Scientist: The target is SdhE, an FAD assembly factor from Pseudomonadota: MTSERIGRIRWRCRRGMLENDLILARYLDAHADTLTEAELAVLDRLLDLPDNELWDLIAGRGAPPDAGIAEFVAQLRAA

The starting antibody Fv is: VH: EVQLQESGAELMKPGASVKISCKATGYTIRRYAMEWIKQRPGHSLEWIGEINPLLGDTYYNEKVKGKVTFTADASSNTAYMQLSSLTSEDSAVYYCARRDDGYFYWGQGTTLTVSS VL: DIELTQSPATLSVTPGDSVSLSCRASQSIDKYLHWYQQKSHESPRLLIKYASQSISGIPSRFSGSGSGTDFTLSINSVETEDFGVYFCQQDDSPPITFGGGTKLDIK

Where do they meet?

Colleague: Mainly at the target's R14–M17 loop and the flanking helices, which carry R8, W11, R12 and L18. Its acidic D48 and D51 lie alongside. Binder residues are marked HC for heavy chain or LC for light, numbered sequentially along each chain; unmarked residues are the target's. Every structure and binding outcome here is a computed prediction, with nothing measured.

Scientist: What's the outcome of HC R99->Q with LC D92->W?

Colleague: A predicted reduction. HC R99 normally packs against W11, R15 and G16 and hydrogen-bonds to R14's backbone, while LC D92 forms a salt bridge with R8. The mutant can't be placed reliably, so its contacts offer no explanation. The start remains the working design.

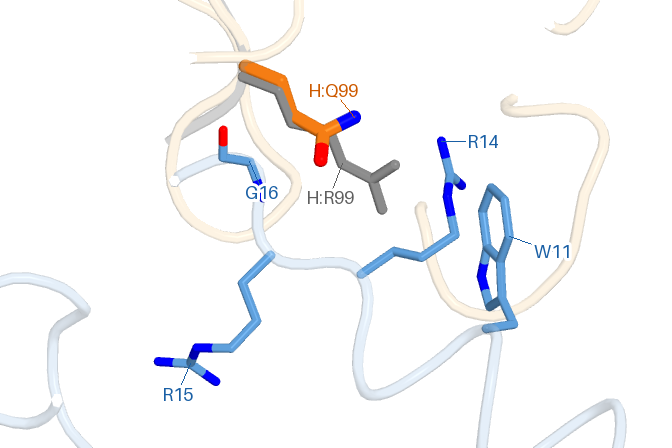
HC R99->Q near target W11 and R14–G16, with the old side chain gray, the new orange and the target blue. Only one of the repeated predictions is pictured each time, with dashes for its possible hydrogen bonds; the text goes by what most predictions agree on, which may be fewer bonds.

Scientist: Suppose HC R99->K, LC D30->E and LC I96->V go in?

Colleague: Binding would likely improve. HC K99 keeps the R14 hydrogen bond but leaves W11. LC V96 also retreats from W11, and HC Y59 now packs there. The longer LC E30 reaches R12 for a new salt bridge, despite acidic D44 nearby. The credit can't be divided, and all three enter the working design.

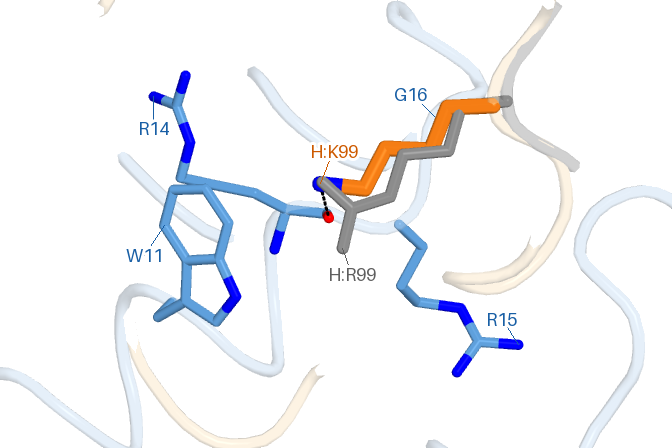
HC R99->K near target W11 and R14–G16.

Scientist: Do HC D101->R, LC E30->D and LC K31->R together weaken the interaction?

Colleague: Yes, in the prediction. HC R101 puts positive charge beside R15, where aspartate made a salt bridge, and LC D30 loses R12. LC R31 pairs with D44 as well as D48, apparently without compensating.

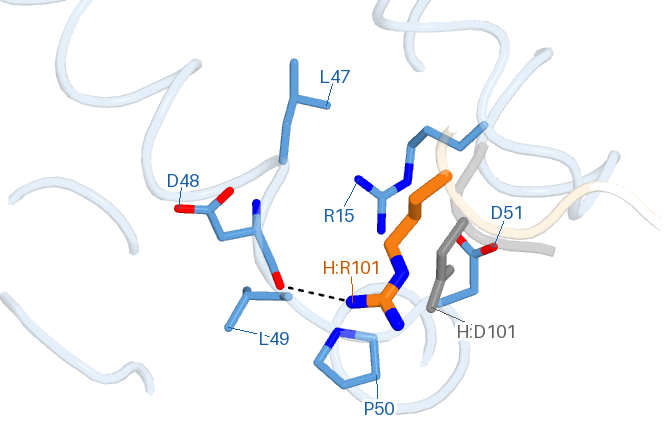
HC D101->R near target R15, D48, P50 and D51.

Scientist: Verdict on HC E50->L?

Colleague: Predicted to be detrimental. The salt bridge to R14 disappears, and leucine only grazes R14 and W11. HC K99 and HC D101 also lose hydrogen bonds to the loop's backbone, suggesting the charge pair helps seat that loop.

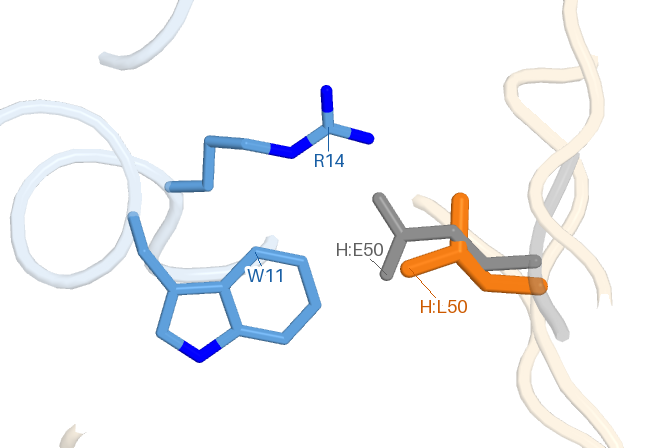
HC E50->L near target W11 and R14.

Scientist: Say I introduce HC A33->L and HC D100->N. What happens?

Colleague: Predicted binding increases greatly. HC L33 keeps alanine's backbone hydrogen bond to G16 and adds packing against R14, G16 and L18, plausibly filling spare room. HC N100 removes a negative charge near D51, and HC D101 gains a hydrogen bond to that residue. Both edits join the working design.

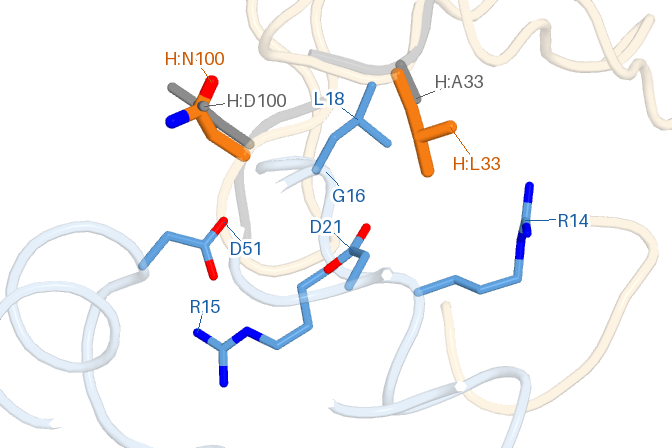
HC A33->L and HC D100->N near target R14–G16, L18 and D51.

Scientist: Can I order LC E30->D with LC V96->Q without losing binding?

Colleague: Yes, it's predicted to hold steady. The shorter aspartate gives up the R12 bridge, while glutamine lies closer against W11 than valine does. These may offset each other. The working design stays.

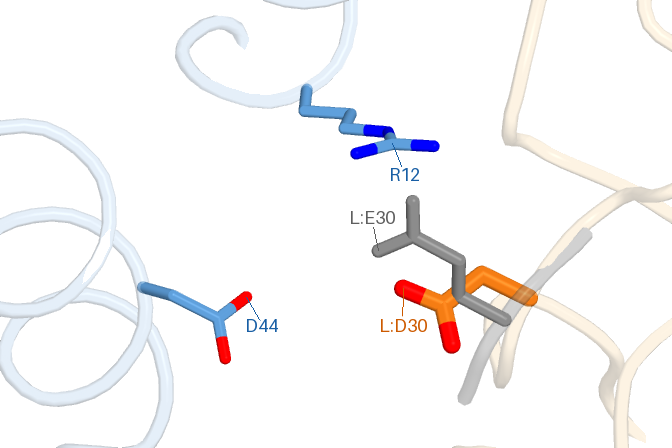
LC E30->D near target R12 and D44.

Scientist: What comes of HC N100->D with LC E30->D?

Colleague: A reduction in predicted binding. LC D30 only brushes R12, HC D100 brings negative charge near D51, and HC D101 loses a hydrogen bond there. Either edit could contribute.

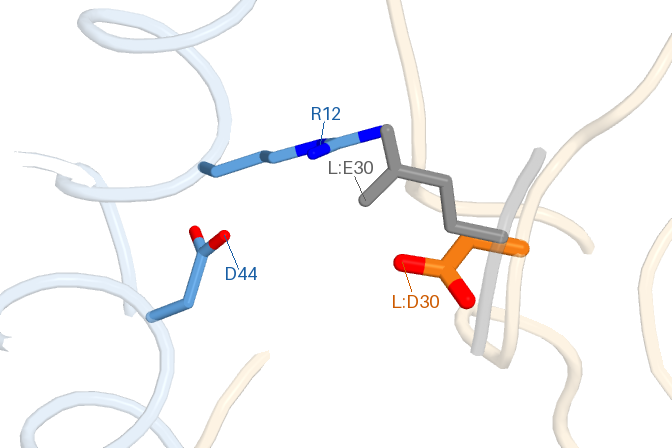
LC E30->D beside target R12 and D44.

Scientist: Suppose we take HC L54->F and LC D92->I?

Colleague: Binding would probably weaken. Phenylalanine packs on L22, which leucine hardly reached. But isoleucine merely rests against R8, where aspartate bridged both R8 and R12, and LC E30 loses R12 too. The lost charge pairs seem to outweigh the packing.

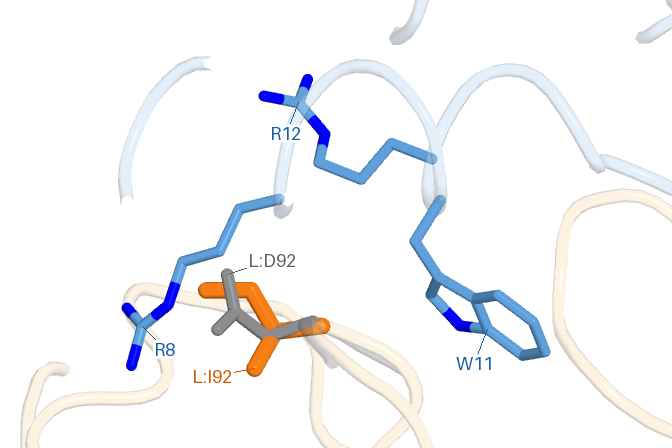
LC D92->I near target R8, W11 and R12.

Scientist: Does HC N100->D with HC F104->L weaken things?

Colleague: No, the modelled interaction is essentially unaffected. HC 104 has no lasting target contact either way. HC D100 again sits near D51, and HC D101 loses its P50 packing and D51 hydrogen bonds, yet the outcome holds. That hints that HC L33 supplies most of the earlier large gain. Neither edit is kept.

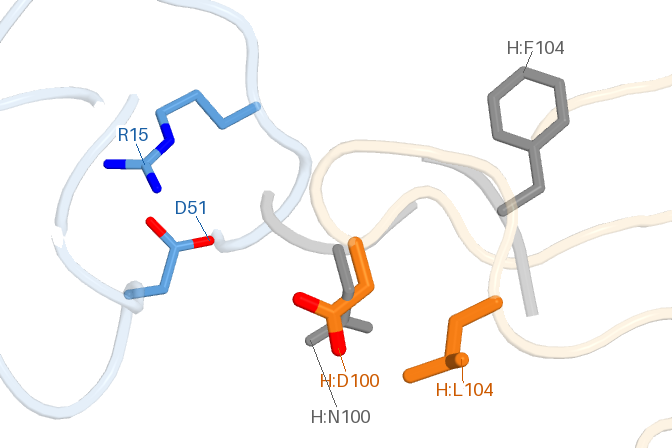
HC N100->D and HC F104->L, with target R15 and D51.

Scientist: Verdict on HC Y59->L with HC G102->D?

Colleague: Detrimental, by prediction. Leucine still packs on W11, but HC D102 loses glycine's backbone hydrogen bond to R15, and HC D101 slips from P50 and D51. Glycine may allow a backbone shape that aspartate resists, though neither edit is isolated.

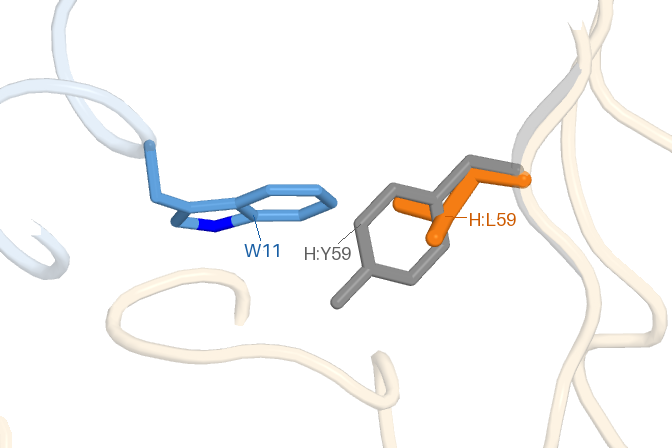
HC Y59->L near target W11.

Scientist: If I introduce HC L33->D, LC Y32->R and LC S93->V, what happens?

Colleague: Predicted binding decreases sharply. HC D33 gains a salt bridge to R14 but abandons L18 and sits near acidic D21. LC R32 still lies against R12, now with like charges together. LC 93 hardly touches the target either way. Both new charges look poorly placed.

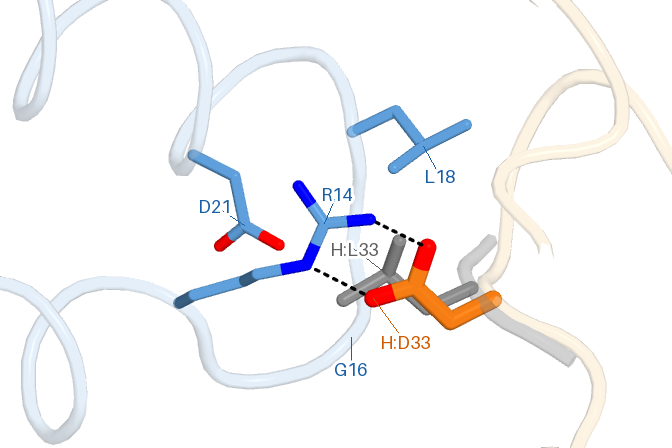
HC L33->D near target R14, G16, L18 and D21.

Scientist: Can I order HC Y103->V without worrying?

Colleague: Yes, predicted binding improves. Neither side chain holds a steady contact with the target. LC Y50 gains a hydrogen bond to R15, while HC D101 loses its R15 salt bridge and D51 packing. The effect seems indirect, and the contacts don't settle why it helps. The working design takes this edit.

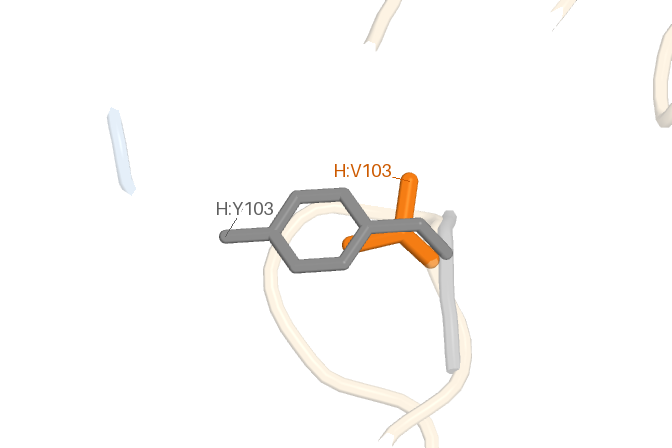
HC Y103->V, with no target residue close enough to draw.

Scientist: What's the outcome of HC P53->R with LC Y32->A?

Colleague: A large predicted reduction. Alanine loses tyrosine's packing on R12, LC K31 loses its bridges to D44 and D48, and LC Y50 lets go of R15. HC 53 only skims L18 before and after, although removing proline could loosen its loop.

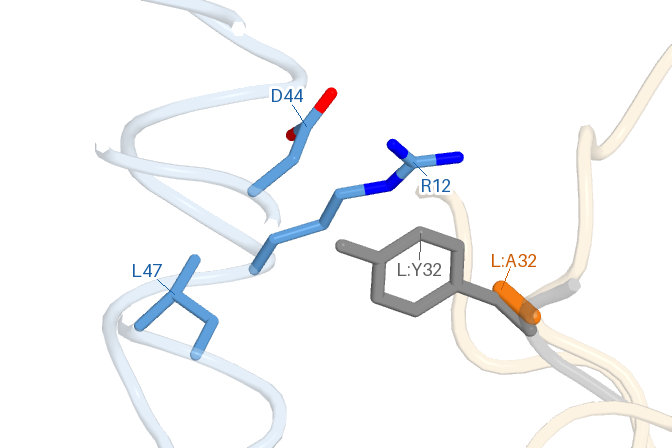
LC Y32->A near target R12, D44 and L47.

Scientist: Suppose HC D101->L and LC S93->W are introduced?

Colleague: Binding would probably weaken a great deal. Leucine keeps the R15 backbone bond and P50 packing but loses the D51 hydrogen bonds. Tryptophan adds packing on G7, R8 and W11, yet the LC K31 bridge to D44 and LC Y50 bond to R15 vanish. The bulk may displace polar contacts.

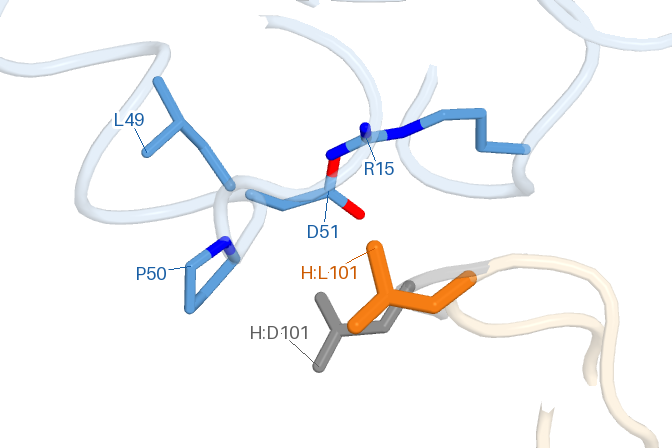
HC D101->L near target R15, P50 and D51.

Scientist: Does HC R30->F with LC V96->Y weaken the interaction?

Colleague: Yes, it's expected to. HC 30 stays at the fringe of L18, while tyrosine packs against W11 and hydrogen-bonds to it, where valine scarcely reached. The contacts don't account for the drop.

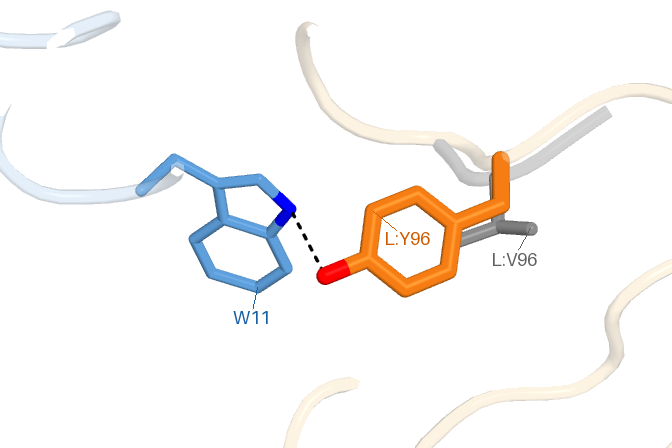
LC V96->Y near target W11.

Scientist: Verdict on HC D101->Y with LC P94->I?

Colleague: Strongly detrimental in the prediction. Tyrosine spreads over R15 and D48–P50 but loses the hydrogen bond to D51's backbone. Isoleucine packs on W11 as proline did, while HC Y59 shifts from W11 to R14. The LC K31 bridge to D44 and LC Y50 bond to R15 go again, so extra packing may come at the cost of fit.

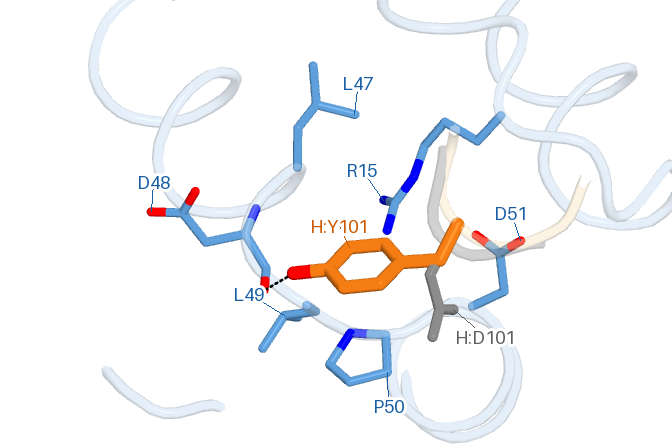
HC D101->Y near target R15 and L47–D51.

Scientist: And if I introduce LC Y32->V alone?

Colleague: Predicted binding stays put. Valine still packs on R12, though LC D92 loses its bridge to that arginine. The ring therefore seems dispensable, and uncharged packing may be enough. The working design is unchanged.

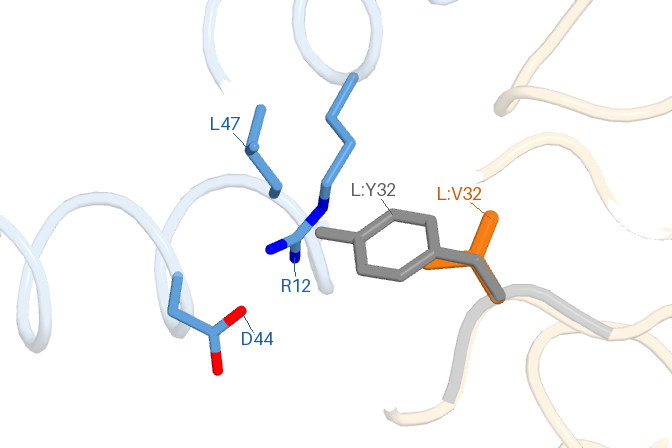
LC Y32->V near target R12, D44 and L47.

Scientist: Which design comes out best?

Colleague: The one carrying HC A33->L, HC R99->K, HC D100->N, HC Y103->V, LC D30->E and LC I96->V. It's predicted to bind far better than the start, with a confidently modelled interface: VH: EVQLQESGAELMKPGASVKISCKATGYTIRRYLMEWIKQRPGHSLEWIGEINPLLGDTYYNEKVKGKVTFTADASSNTAYMQLSSLTSEDSAVYYCARKNDGVFYWGQGTTLTVSS VL: DIELTQSPATLSVTPGDSVSLSCRASQSIEKYLHWYQQKSHESPRLLIKYASQSISGIPSRFSGSGSGTDFTLSINSVETEDFGVYFCQQDDSPPVTFGGGTKLDIK

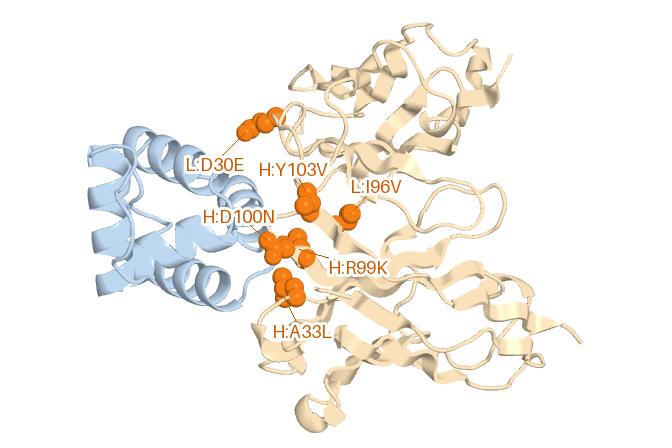
The final complex, with the target pale blue, the binder pale orange and the changed side chains as orange spheres.

Scientist: So what does this target want from a binder?

Colleague: The predictions favor gripping the target's R14–L18 stretch through backbone hydrogen bonds from HC R31, HC L33, HC K99, HC D101 and HC G102, with hydrophobic leucine at HC 33 and a small valine at HC 103. They favor acids facing its arginines: HC E50 for R14, and LC D92 and LC E30 for R8 and R12, although the LC E30 bridge can be spared. LC K31 meets D44 and D48, HC Y59 and LC P94 flank W11, and LC 32 suits an uncharged side chain big enough to reach R12.

They argue against removing HC E50's charge and, less certainly because those edits come in groups, against a hydrophobic LC 92, an acid at HC 33, positive charge beside R12 or R15, and replacing HC D101 or HC G102. Added bulk that makes more contacts is no guarantee of better predicted binding.